Substitutions in a minibinder against a DUF192 protein

The target was a DUF192 domain-containing protein from Chloroflexota, possibly a single domain of it.

Target sequence: MFKHGMKDHSVTIRNLSNPAIAPIRGKWCQSFLARLRGFTFRSQLKPEEGLVLVESRDSRIETSIHMLFVWTDLAVAWVNSQNQVVDTVLAKAWRPFYGPIKPARYVIEYHPARYGELQIGDQIAFDHD

Starting binder sequence: QYTIEDLERMGLDSPGSWRDFLREIWENAKPLLSDAQAASLRATLRVFFDLAKDDEEGRRQYAEFFIRNLRQLKARAAQ

Here is the predicted structure of the unmutated complex.
């Protein structure tokens, strides 16, 4: 019987502070390789598409991201262990690193046209299937 | 100089071999990238060196990532 922690699986991301925005549907990327792979070699996303990079604790360093081999811009929100957005950026394709101004546990990457829909201070919900 | 097959066989058991591996990733990728992309890769490789210089399992996982992406970069350039 394999009882492992949740590996990579689908998740629905909702903004509880602004419920009018459409949910983001994406991948819960908890394994090392899933987090490293991200949206590499993707040139576009579906409007609802995103992913969550999952760390074990709040950290600035561990939730820093790279845009190497990512051929599209990505909207990015850093979320702490209290499910609050602590930083956001529009990450440009192929730029070296982006890191949050405050410690975070989760990184939400989503469609660049939706940048601004997750704002600092917003409360986030992650619905696991 | 080094082929992808050579990169797959490189030792990663020390910080020195890790630096050599990342240098070969750089040499293989650079001709296929714009100057700005190459500069971004170079800057980021310095960070990855530091992140995994004392972590052999991390070096192996990062190496898998870089080899996979180098393959895709070469395939993209061939089209």
């Amino acid at each position: 019987m394999f009882k492992h922690g949740m590996k990579d699986h689908s998740v629905t991301i909702r903004n509880l502070s602004n419920p009018a925005i459409a949910p983001i549907r994406g991948k819960w990327c908890q394994s090392f390789l899933a987090r490293l792979r991200g949206f590499t070699f993707r040139s576009q996303l579906k409007p609802e598409e995103g992913l969550v990079l999952v760390e074990s604790r709040d950290s600035r360093i561990e939730t820093s991201i790279h845009m190497l081999f990512v051929w599209t811009d990505l909207a990015v929100a850093w979320v702490n262990s209290q499910n609050q957005v602590v930083d956001t950026v529009l990450a440009k394709a192929w730029r070296p690193f982006y890191g949050p101004i405050k410690p975070a546990r989760y990184v939400i990457e989503y469609h660049p046209a939706r940048y601004g829909e997750l704002q600092i201070g917003d409360q986030i919900a992650f619905d696991h299937d | 100089q080094y082929t992808i097959e050579d990169l797959e066989r490189m030792g990663l058991d020390s910080p020195g071999s890790w630096r050599d591996f990342l240098r070969e990733i750089w040499e293989n990728a650079k001709p296929l990238l714009s100057d700005a992309q190459a500069a971004s890769l170079r800057a980021t490789l310095r960070v990855f060196f530091d992140l995994a210089k004392d972590d052999e399992e991390g070096r192996r996982q990062y190496a898998e990532f870089f080899i996979r992406n180098l393959r895709q970069l070469k395939a993209r350039a061939a089209q």

Every structure and every effect on binding below is a computed best guess, and none was measured.

Trial 1. The substitution L73I fell in the binder's helix 4, where the leucine rested against target W71. Introducing it was predicted to lower binding sharply relative to the starting design, which served as the reference. The isoleucine touched target F69 instead of W71. The two side chains are the same size, so shape probably mattered: isoleucine branches closer to the backbone and presents its methyl groups differently.

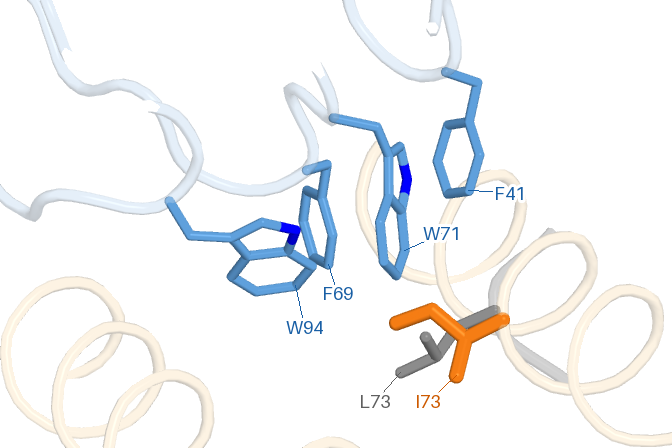
L73I beside target F41, F69, W71 and W94, with the old side chain in gray, the new one in orange and the target's residues in blue. Each close-up shows one of several predicted models, with close polar atoms joined by dashes; the discussion ignores those that don't recur across predictions.

Trial 2. L73F put an aromatic ring in place of the same leucine next to target W71. Swapping it in left a much weaker predicted binder, which could no longer be placed reliably on the target. With no contacts to read, I could only suspect that a broad, rigid ring did not fit the space the leucine had filled.

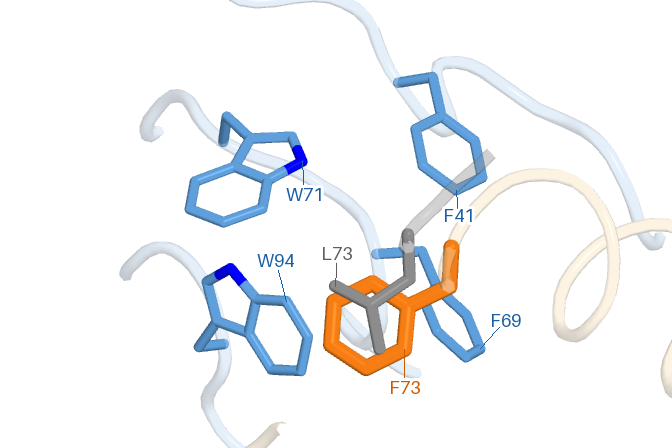
L73F with target F41, F69, W71 and W94.

Trial 3. In L41W+E64N+R76L, the original binder residues were L41, which grazed target L68, E64, which grazed target L33, and R76, which lay against target W71. Honestly, the mutant looked like a large step backward in the prediction. No dependable binding arrangement emerged. A bulky tryptophan could have crowded the interface, or leucine could have lacked the arginine's reach, but the three effects could not be separated.

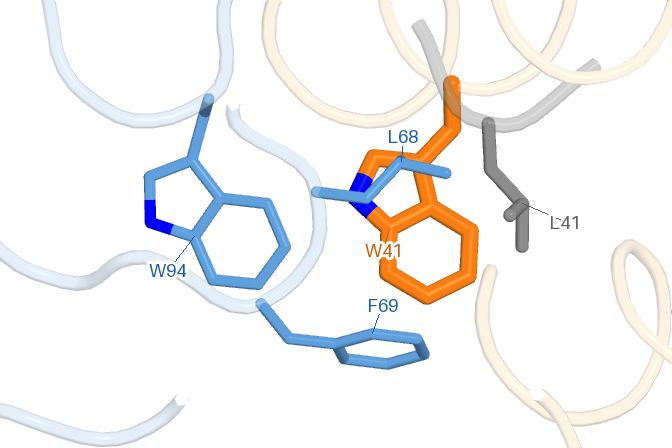
L41W with target L68, F69 and W94.

Trial 4. T44G removed a side chain from the binder's helix 3 that had contacted target L68 and F97. As modeled, it appeared to enhance binding, and this design became the reference. The glycine only brushed target L68, P96 and F97, but binder L41 now met target F69, and binder L73 added target F41. Glycine usually costs a helix some stability. Here, removing the branched, partly polar threonine may have more than paid for that by letting the neighboring leucines settle onto the target.

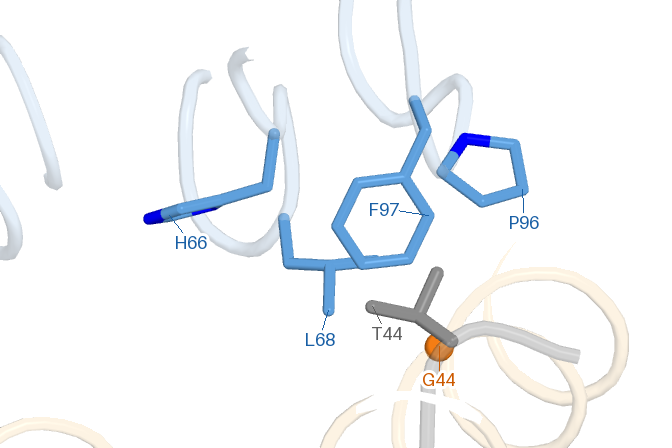
T44G with target H66, L68, P96 and F97.

Trial 5. F65G took away a ring in the binder's helix 4 that lay across target L36, T40 and H66. Introducing it was expected to reduce binding severely, and the binder's position became uncertain. The phenylalanine was probably an anchor, and glycine would have left a cavity while also loosening the helix.

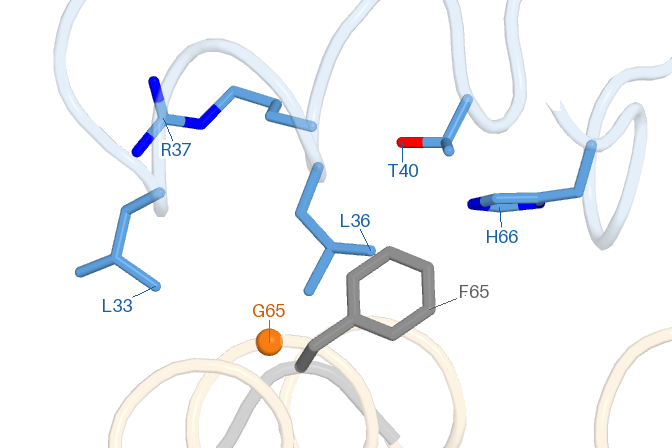
F65G with target L33, L36, R37, T40 and H66.

Trial 6. N69S shortened a binder residue that sat against target F41 and F69. Swapping in serine gave a stronger predicted binder, so the new reference carried T44G+N69S. Serine kept both neighbors, while binder E64 came to rest on target L33 and binder F65 reached target F69. An amide is costly to bury against aromatic rings, and the smaller side chain may also have allowed helix 4 a closer approach.

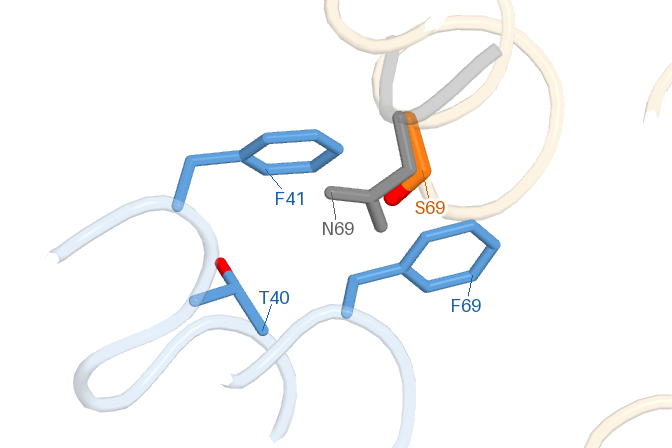
N69S with target T40, F41 and F69.

Trial 7. Q61Y replaced a helix 4 glutamine that leaned on target F32. The modeled mutant looked like a wash, and the reference stayed. The tyrosine covered target L33 as well as F32, but binder S40 lost target P96 and binder E64 lost target L33. The added ring seemed to trade contacts with other residues for no net benefit.

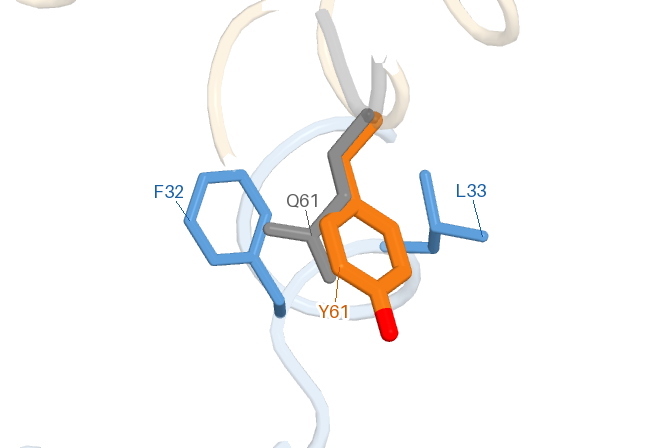
Q61Y with target F32 and L33.

Trial 8. Y62W+F66L+R76M changed three residues of the binder's helix 4. Y62 had contacted target F32 and L36, F66 had contacted target F69, and R76 had contacted target W71. In the model, the combination appeared to impair binding heavily. The tryptophan kept the tyrosine's partners and the methionine touched target F41 and W71, but the leucine made no lasting contact with the target. Binder F48 also switched from target L36 to L68, and binder L73 lost target F41. The missing ring at position 66 and a disturbed fit were both plausible causes, though no substitution was tested alone.

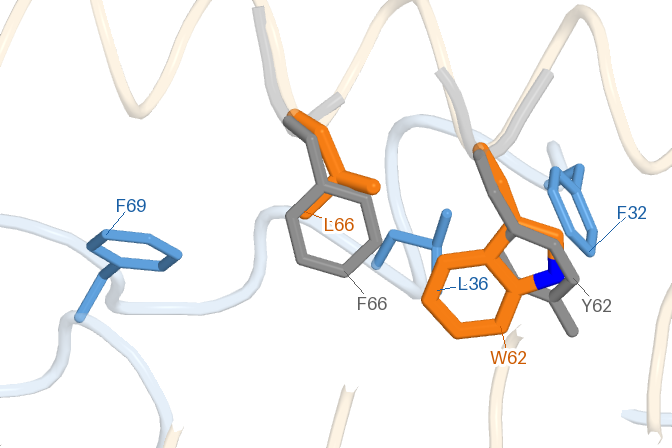
Y62W and F66L with target F32, L36 and F69.

Trial 9. V47I added a methyl group to a helix 3 valine that touched target F97. Introducing it left predicted binding essentially intact, and it was not carried forward. Isoleucine met the same ring, which suggested that either branched hydrocarbon could do the job.

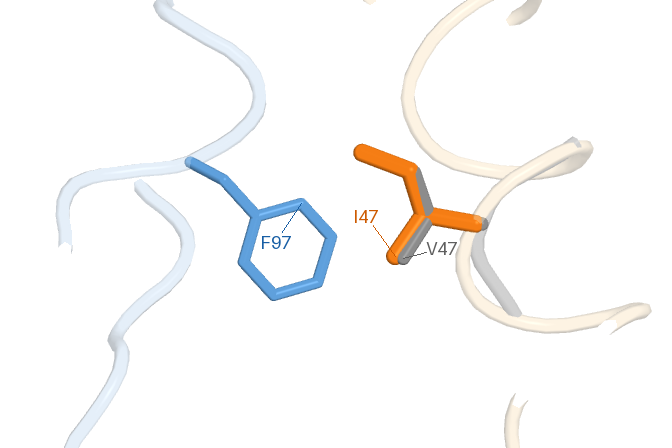
V47I with target F97.

Trial 10. F65M returned to the binder phenylalanine that, in the current reference, spanned target L36, R37, T40, H66 and F69. Swapping in methionine made for a far weaker binder in the prediction. It held only target L36 and R37, and binder F66 lost target F69 as well. Taken with the glycine result, this suggested that the site needed the breadth and rigidity of a ring, which a flexible hydrophobic chain could not supply.

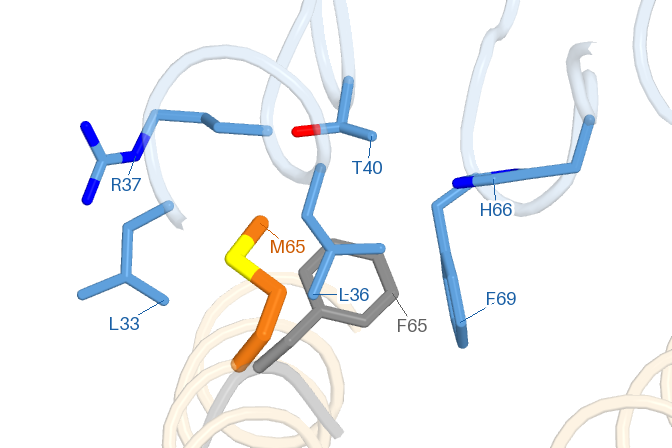
F65M with target L33, L36, R37, T40, H66 and F69.

Trial 11. Q37L+Q61Y+S69F altered binder Q37, which touched target W71 and W94, Q61, which touched target F32, and S69, which touched target F41 and F69. Frankly, the computed result looked like a major setback, and no trustworthy complex was obtained. Q61Y had been neutral alone, so suspicion fell on the other two. A ring at position 69, where shrinking the side chain had helped, might well have collided with the target, but Q37L could not be cleared.

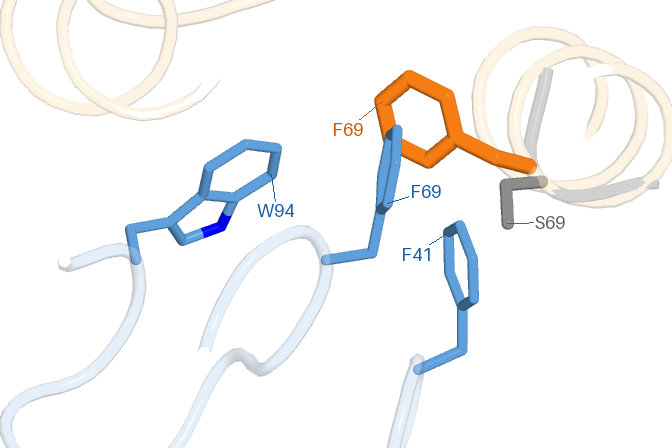
S69F laid onto the earlier design's pose, with target F41, F69 and W94.

Trial 12. S40L replaced a helix 3 serine that hydrogen-bonded to the backbone of target W94 and touched target P96. As modeled, it appeared to impair binding greatly. Leucine made contact with both residues but had no hydroxyl for the hydrogen bond. It probably covered a polar backbone group without satisfying it, and its bulk may have held the helix away.

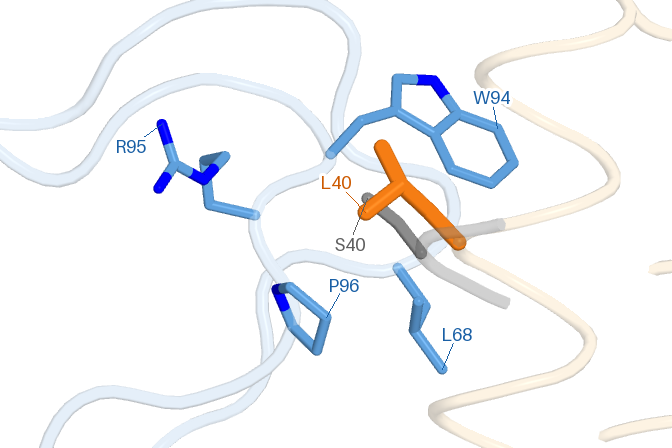
S40L with target L68, W94, R95 and P96.

Trial 13. Q61G+R68E+Q72K lay along the binder's helix 4, where Q61 contacted target F32, R68 sat near the likewise positive target R37, and Q72 contacted target F41. Introducing the three was predicted to raise binding, and they joined T44G+N69S in the reference. E68 formed a salt bridge with target R37, K72 stayed against target F41, and G61 only skimmed target F32, L33 and L36. Meanwhile binder S40 lost target P96 and binder F65 lost target F69. Turning repulsion into attraction was the most natural explanation, although the gain could be credited only to the set.

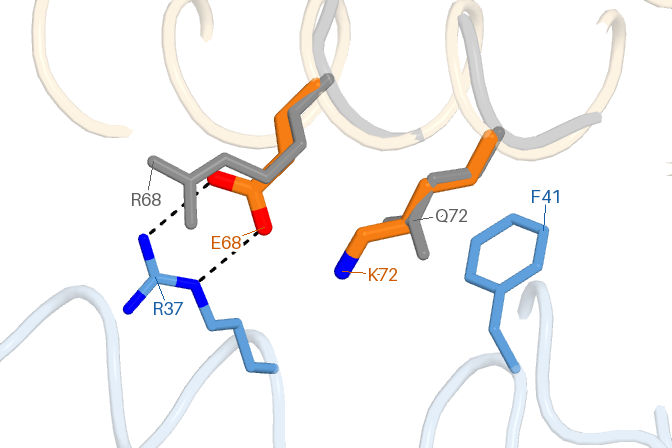
R68E and Q72K with target R37 and F41.

Trial 14. L73M changed the binder leucine that now lay against both target F41 and W71. Swapping it in left a weaker predicted binder. Methionine kept both partners and added target F69, which binder F65 also regained, so the contacts did not explain the loss. Given the isoleucine and phenylalanine results, the particular shape of leucine seemed to matter.

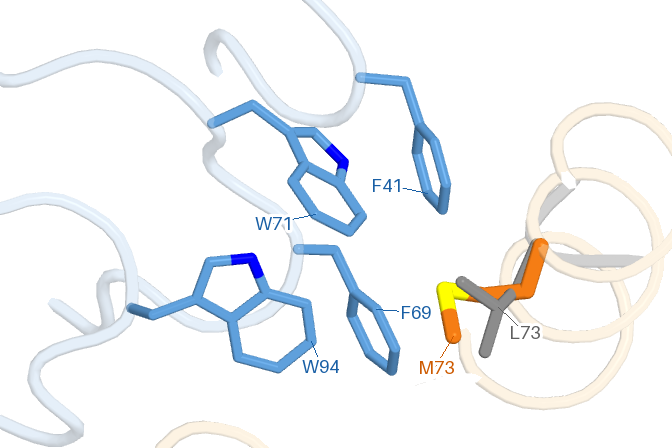
L73M with target F41, F69, W71 and W94.

Trial 15. Y2K+D20E+I67V involved binder residues in the opening loop, helix 2 and helix 4, none in sustained contact with the target. The mutant looked like a wash in the prediction and was not kept. The new side chains also stayed clear of the target, which probably explained the lack of effect.

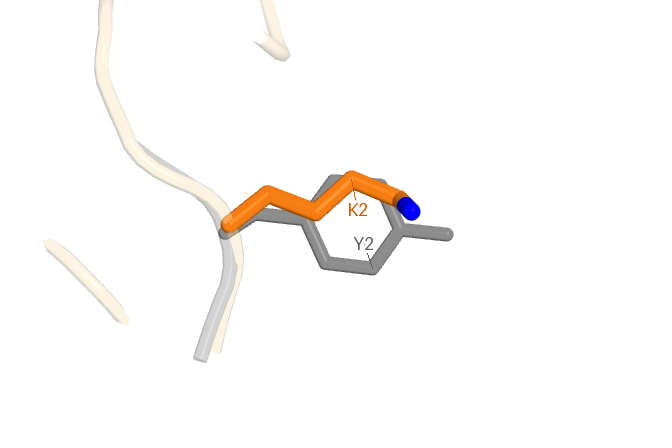
Y2K, with no target residue near enough to be drawn.

Trial 16. E57S removed a negative charge from the binder's helix 4, at a position with no persistent target contact. In the model it appeared to leave binding unaffected, and the reference stood. Serine did not engage the target either, so that charge presumably contributed little.

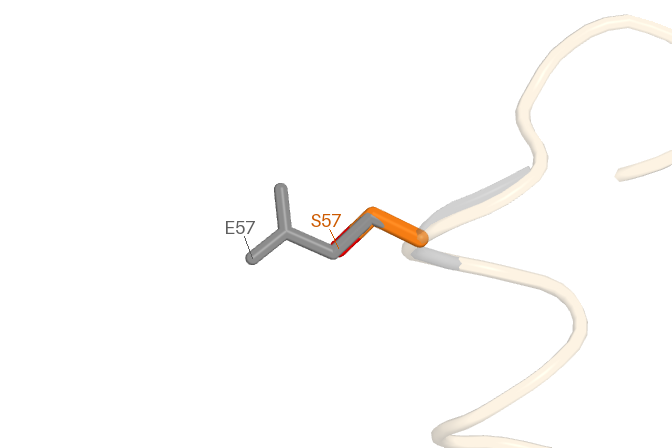
E57S, with no target residue near enough to be drawn.

The best design overall was the reference from trial 13, T44G+Q61G+R68E+N69S+Q72K. It was predicted to bind far better than the starting design, with a confidently modeled interface.

Final binder sequence: QYTIEDLERMGLDSPGSWRDFLREIWENAKPLLSDAQAASLRAGLRVFFDLAKDDEEGRRGYAEFFIESLRKLKARAAQ

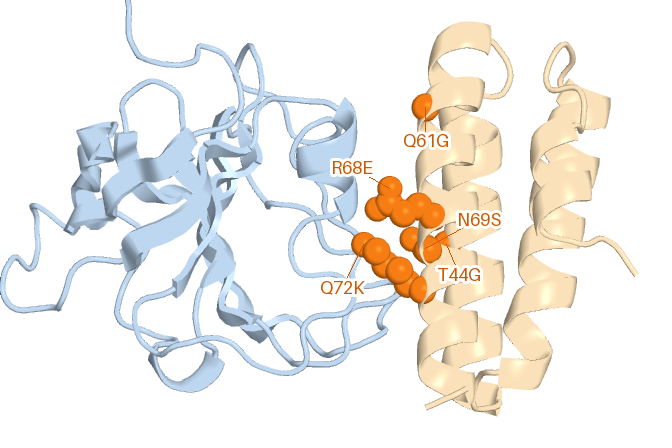
The whole final complex, with the target in pale blue, the binder in pale orange and the side chains that differ from the start as orange spheres.

The predictions favored a closely fitted, largely hydrophobic face on binder helices 3 and 4, set against the target's aromatic-rich loops and its F32 to R37 helix. The clearest preferences in the binder were phenylalanine at 65 over target L36, R37, T40 and H66, leucine at 73 against target F41 and W71, and serine at 40 to hydrogen-bond with the target W94 backbone. Small residues were favored at binder 44, near target L68 and F97, and at binder 69, against target F41 and F69. Glutamate at binder 68 suited target R37, though it was tried only together with G61 and K72.

Binder F48, Y62, F66 and R76 supplied further contacts whose individual worth was untested, while position 47 accepted valine or isoleucine and position 61 was tolerant. The predictions argued against losing the ring at 65, reshaping the leucine at 73 or trading the hydroxyl at 40 for hydrophobic bulk. More tentatively, they argued against a large residue at 69 or a positive charge facing target R37.